Nanobody mutations at the strand face of ribosomal protein S30

An arginine, able to offer both a long aliphatic stem and a charged, hydrogen-bonding tip, lay among aromatic residues and a methionine on the strands of the target, 30S ribosomal protein S30 from Cytophagales. A nanobody (VHH) directed at this surface was mutated stepwise, and each variant was compared with the best design so far, termed the template. All structures and rankings were computed, so statements about binding describe predicted interfaces that no experiment has tested.

Target sequence: MKKTERFQNIKLDIQTEDFDPTSDIMSTIRAELKKLMRIYGNIVGADVYLKESNRSEPDNKMARIRVGVPGQSLFAEASSTTWIQALSDVSGNLKSQILSRH

Starting nanobody: QVQLVESVGGLVQPGDSLRLSCAASGPFVDDYNMAWFRQVPGKEREFVSHITSKGSTYYADSVEGRFTISRDSAKRTVYLQMNTLAPEDTAAYYCAASFGFPDDYEDLRYYPSWGQGTLVTVSS

Numbering ran sequentially along each chain, without an antibody scheme, and all mutations were in the binder. Initially the arginine, target R64, met F99, Y110 and P112 of the binder's CDR3 loop, while CDR1 residue F28 rested on target M62 and S79.

Variant 1. F101Y with D103W ranked worse than the starting design. Binder F101 had lain against target Q15 and formed a backbone hydrogen bond to it, while D103 had made a salt bridge with target K2. Tryptophan could not supply that charge, but no reliable pose emerged, and either mutation may have been responsible.

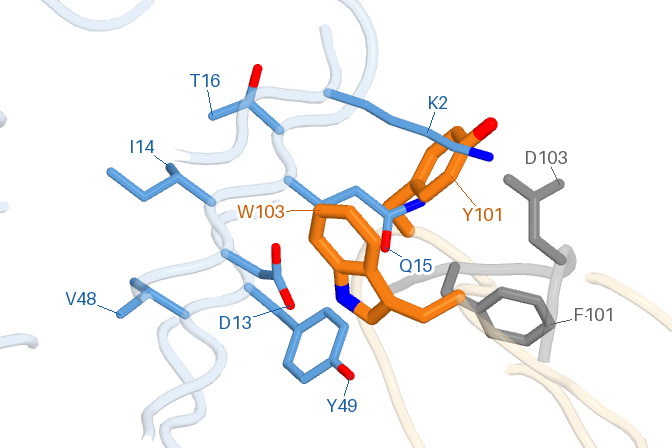
F101Y and D103W overlaid on the earlier pose near target K2 and Q15, with old side chains gray, new ones orange and target residues blue. In every panel, a dashed line is a polar contact in that particular model; the description keeps to bonds found in a majority of the models.

Variant 2. Computed binding went down with D31Q and F101L. The pair removed a negative charge beside target K51 and an aromatic ring beside target Q15. Both losses were plausible causes, although the new contacts could not be modelled with confidence.

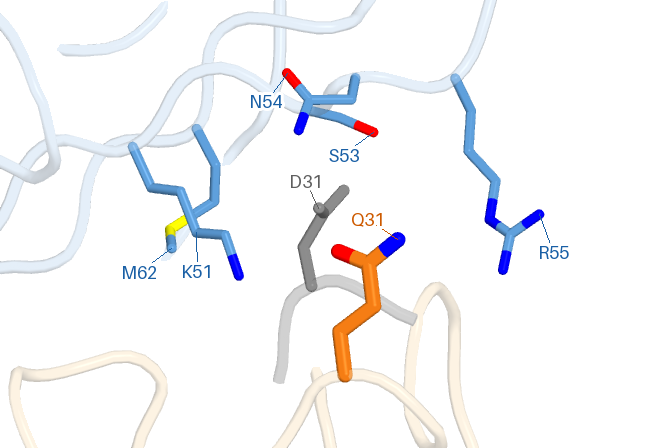
D31Q beside target K51, S53 and M62.

Variant 3. K54Q and P112E together lowered the ranking. CDR2 residue K54 had made no persistent contact, whereas P112 had rested on target R64 and F75. Glutamate might be expected to suit a nearby arginine, but it lacks proline's rigid, nonpolar ring, and the binder's placement became uncertain.

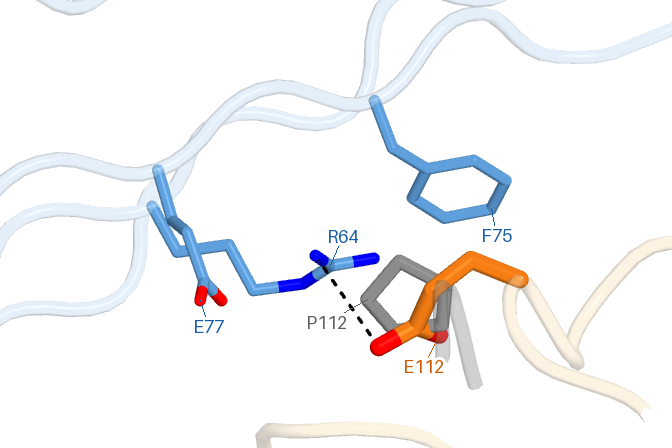
P112E with target R64, F75 and E77.

Variant 4. The combination of Y32L and G100Q ranked worse. Binder Y32 had only grazed target E77, as G100 had target Q15 and Y49. Such light contacts did not explain why the variant lacked a dependable pose.

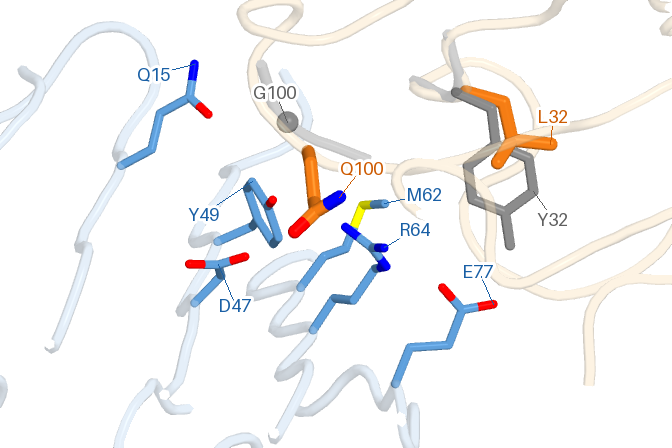
Y32L and G100Q superimposed on the earlier pose, near target Q15, Y49 and E77.

Variant 5. Y110F alone reduced computed binding. The tyrosine had leaned on target R66 and made a backbone hydrogen bond to target R64. Phenylalanine lacks only the hydroxyl, yet the complex could no longer be placed reliably, suggesting a role for that group which these contacts did not reveal.

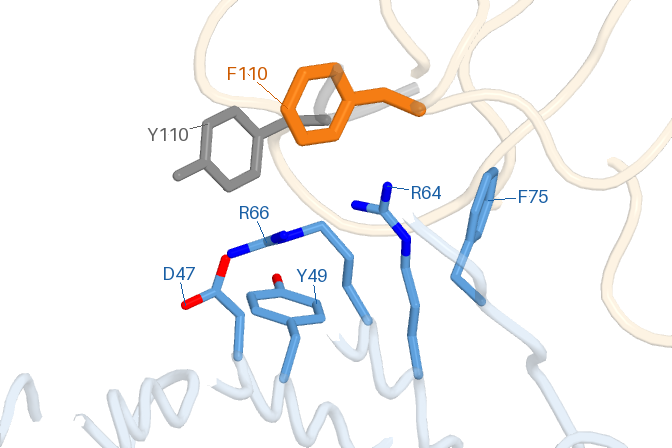
Y110F among target D47, R64, R66 and F75.

Variant 6. F99I with P102F ranked better and became the template. Where F99 had touched target M62 and R64, isoleucine packed against target Y49 and M62 and formed a backbone hydrogen bond to R64. Binder P102 had brushed target Q15, and F102 had no steady partner in this model. The pose shifted: binder D104 gained a salt bridge with target R66 and F28 reached target K51 and E52, while D103 left target K2 and P112 left target F75. A smaller, branched side chain at 99 may have fitted the strands better, but the two mutations were not separated.

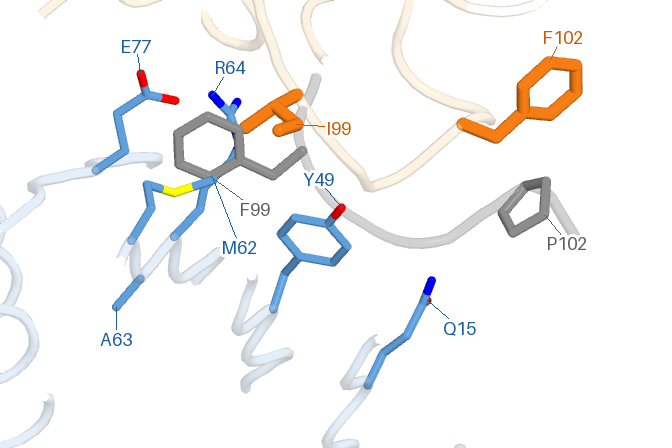
F99I and P102F with target Y49, M62 and R64.

Variant 7. With G26F and R109K, computed binding fell below that of the new template. Binder G26 had scarcely reached target R55. R109 had packed against and hydrogen-bonded to target Q72, despite the like charge of target R101 nearby. Lysine kept that charge and may have lost the bond, though no trustworthy pose was available to show it.

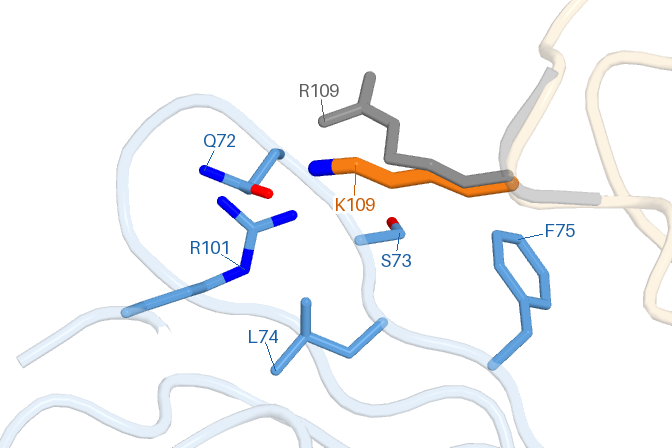
R109K laid onto the earlier pose, beside target Q72, F75 and R101.

Variant 8. N33D ranked far better and was carried forward. Neither asparagine nor aspartate at this CDR1 position made steady contact with the target. Nearby, binder F28 moved from target K51 and E52 to E57 and D59, D31 gained a hydrogen bond to target S53, and Y32 lost one to target E77. The benefit was presumably indirect, perhaps through loop conformation or overall charge.

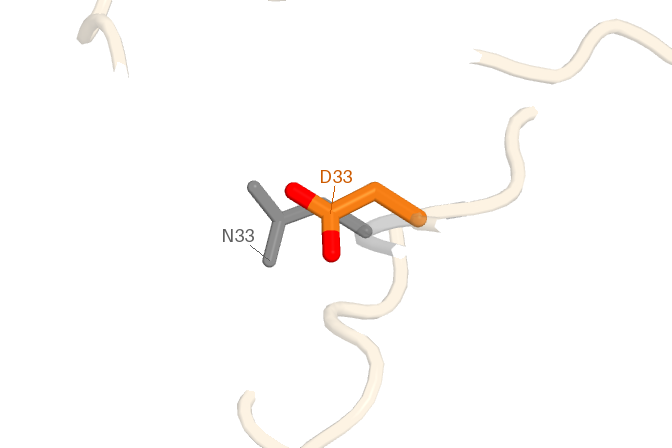
N33D, with no target residue near enough to be drawn.

Variant 9. D104P and P112A sent computed binding sharply down. Binder D104 had paired with target R66 and touched F75, while P112 by then lay against target E77. The variant had no credible pose. Loss of the salt bridge was a possible cause, as was the altered backbone freedom from adding one proline and removing another.

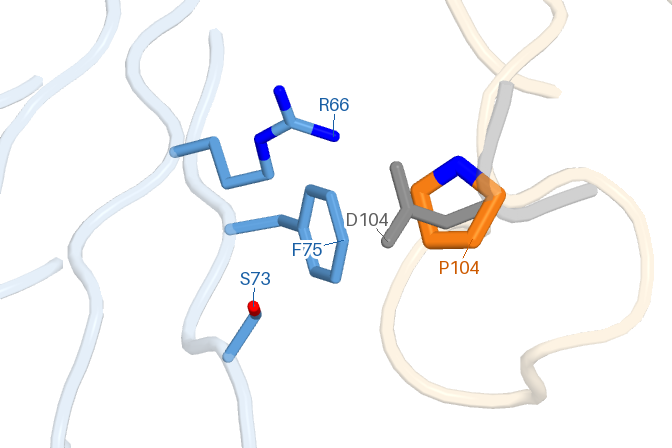
D104P overlaid on the earlier pose, near target R66, S73 and F75.

Variant 10. S98D with the reversion I99F ranked far worse. Binder S98 had only skimmed target R64 and E77, but I99 had nestled among target Y49, M62, R64 and E77, with a backbone hydrogen bond to E77. The new geometry was uncertain. The result fitted a preference for isoleucine, although aspartate at 98 might also have repelled target E77.

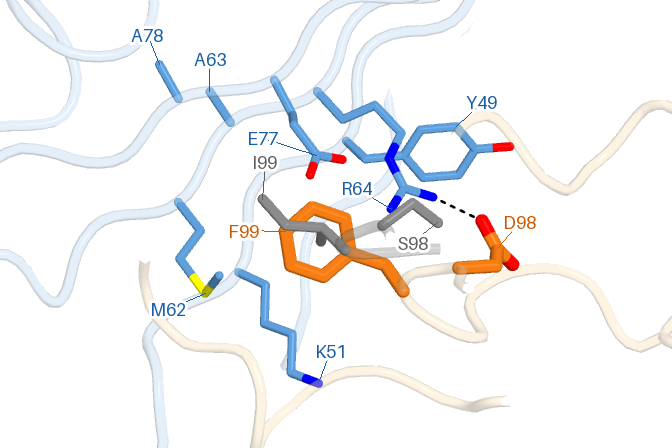
S98D and I99F among target Y49, M62, R64 and E77.

Variant 11. A large drop in computed binding followed G100Y and F101Y. Binder G100 had made a backbone hydrogen bond to target R64, and F101 had covered target Q15 and Y49. No convincing pose remained. A ring in place of glycine may have obstructed the backbone's close approach, but the added hydroxyl at 101 could have contributed.

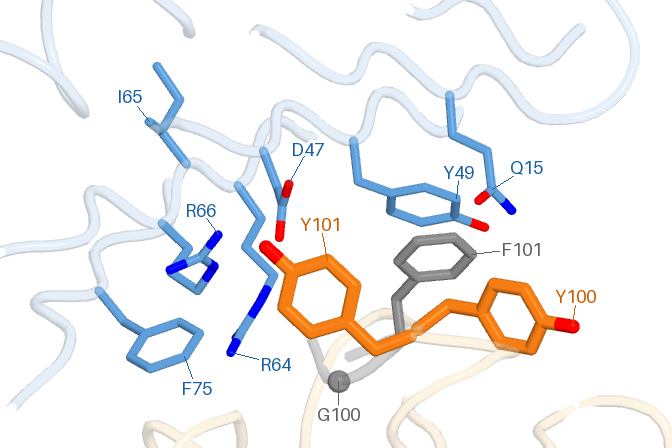
G100Y and F101Y near target Q15, Y49 and R64.

Variant 12. I99Y paired with Y110A ranked far below the template. Y99 kept the contacts with target M62 and E77, reached A78 and hydrogen-bonded to S79, but gave up Y49 and R64. Binder A110 retained the backbone bond to target R64 and the contact with F75, yet no longer packed against the arginine. Binder R109 also lost target Q72 and F75. Both mutated positions thus withdrew packing from target R64, a plausible source of the penalty.

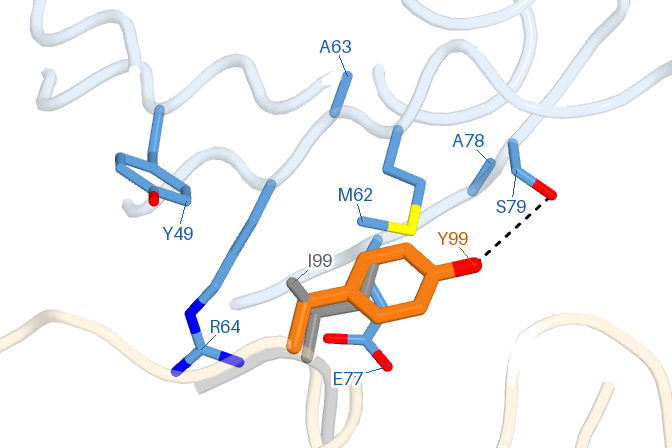
I99Y with target M62, E77, A78 and S79.

Variant 13. On its own, F102N lowered computed binding greatly. Although it had no steady partner when introduced, F102 lay against target D47, R64, R66 and F75 in the current template. Asparagine left the pose unresolved, probably because a small polar amide could not replace a broad ring against arginine stems and an aromatic neighbour.

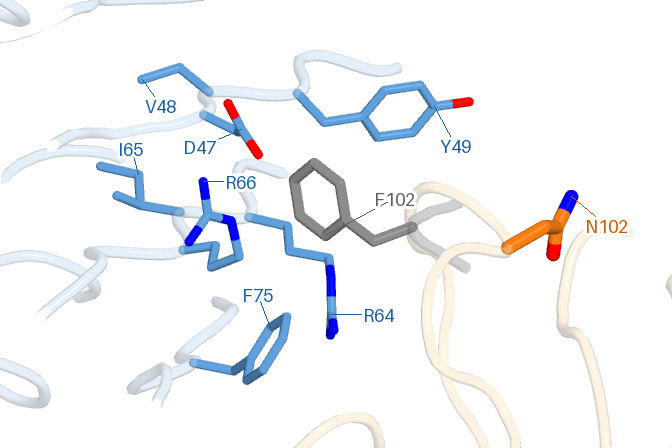
F102N among target D47, R64, R66 and F75.

Variant 14. F28K and R109G raised computed binding, and both entered the template. F28 had spread over target S53, R55, E57, D59, N60 and M62. Lysine kept S53 and M62, added S79 and hydrogen-bonded to the backbone of D59, while binder D31 gained packing against S53. G109 gave up target Q72 and only brushed F75. Lysine may have suited the partly acidic loop, or removing arginine may have eased repulsion from target R101; the credit could not be divided.

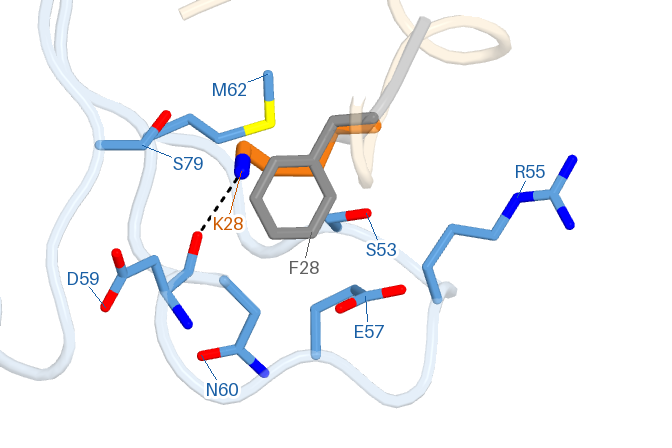
F28K beside target S53, D59, M62 and S79.

Variant 15. The ranking was far worse for I99W with D104H. Tryptophan kept isoleucine's packing partners and added target A63, but lost the backbone bond to E77. Histidine kept neither the salt bridge to target R66 nor the contact with F75. In the shifted pose, binder Y110 gained hydrogen bonds to target D47 and R66, but G100 and F102 lost target R64, and Y32 lost target M62. The new contacts apparently did not compensate.

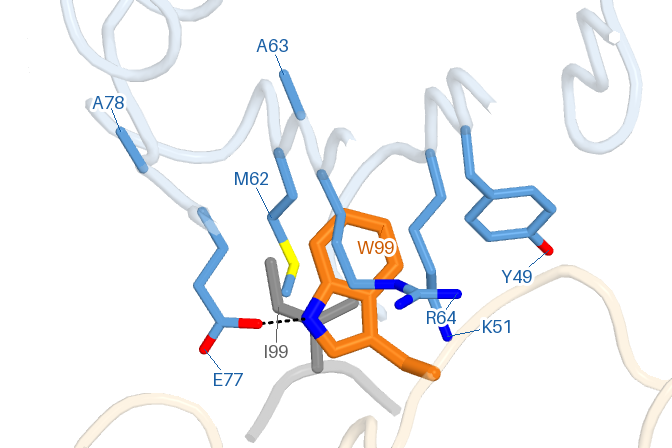
I99W among target Y49, M62, A63, R64 and E77.

Variant 16. Computed binding fell steeply with K28P and G109T. K28 had engaged target S53, D59, M62 and S79, whereas G109 had made little contact. Proline lacks lysine's reach and hydrogen-bond donors, but without a reliable pose or a separate test, threonine could not be excluded as a cause.

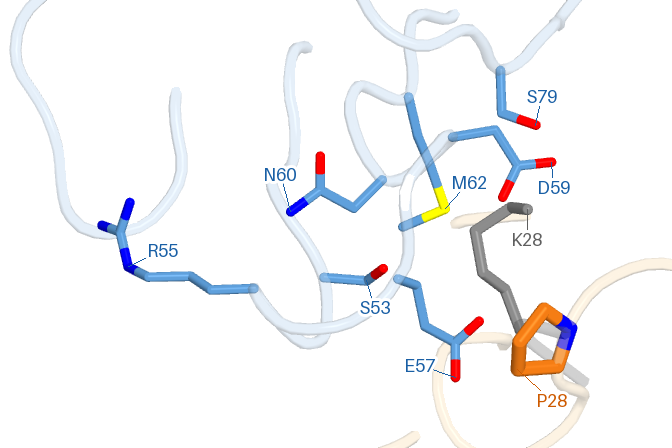
K28P near target S53, D59 and M62.

The best design was variant 14, which carried F28K, N33D, F99I, P102F and R109G. It ranked far better than the start, and its interface was predicted with confidence.

Final nanobody: QVQLVESVGGLVQPGDSLRLSCAASGPKVDDYDMAWFRQVPGKEREFVSHITSKGSTYYADSVEGRFTISRDSAKRTVYLQMNTLAPEDTAAYYCAASIGFFDDYEDLGYYPSWGQGTLVTVSS

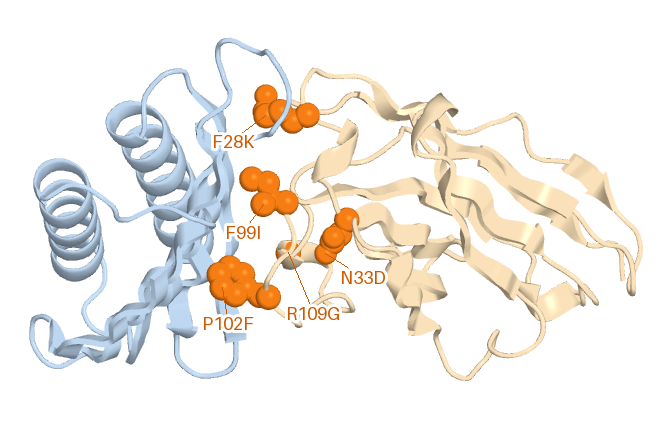
The final complex, with the target pale blue, the binder pale orange and side chains that differ from the start as orange spheres.

Overall, the predictions favored a CDR3 that covered the strands around target R64 with closely fitted, largely nonpolar side chains. It had isoleucine at 99 against target Y49 and M62, glycine at 100 bonding to R64, phenylalanine at 101 over Q15 and Y49, and proline at 112 against E77. Binder F102 and Y110, each supported by a single mutation, both lay against target R64 and F75.

Polar residues surrounded this core in the favored model. Binder D103 and D104 paired with target R66, D30 with target R55 and D31 with target K51, while K28 bonded to the target's loop backbone. Aspartate at 33 was strongly favored without steady contact, and a long side chain at 109 appeared dispensable. The predictions disfavored a small polar residue at 102 and loss of the hydroxyl at 110. On the weaker evidence of paired mutations, they also disfavored aromatic residues at 99, bulk at 100, replacement of F101 or P112, removal of the acid at 104 and proline at 28.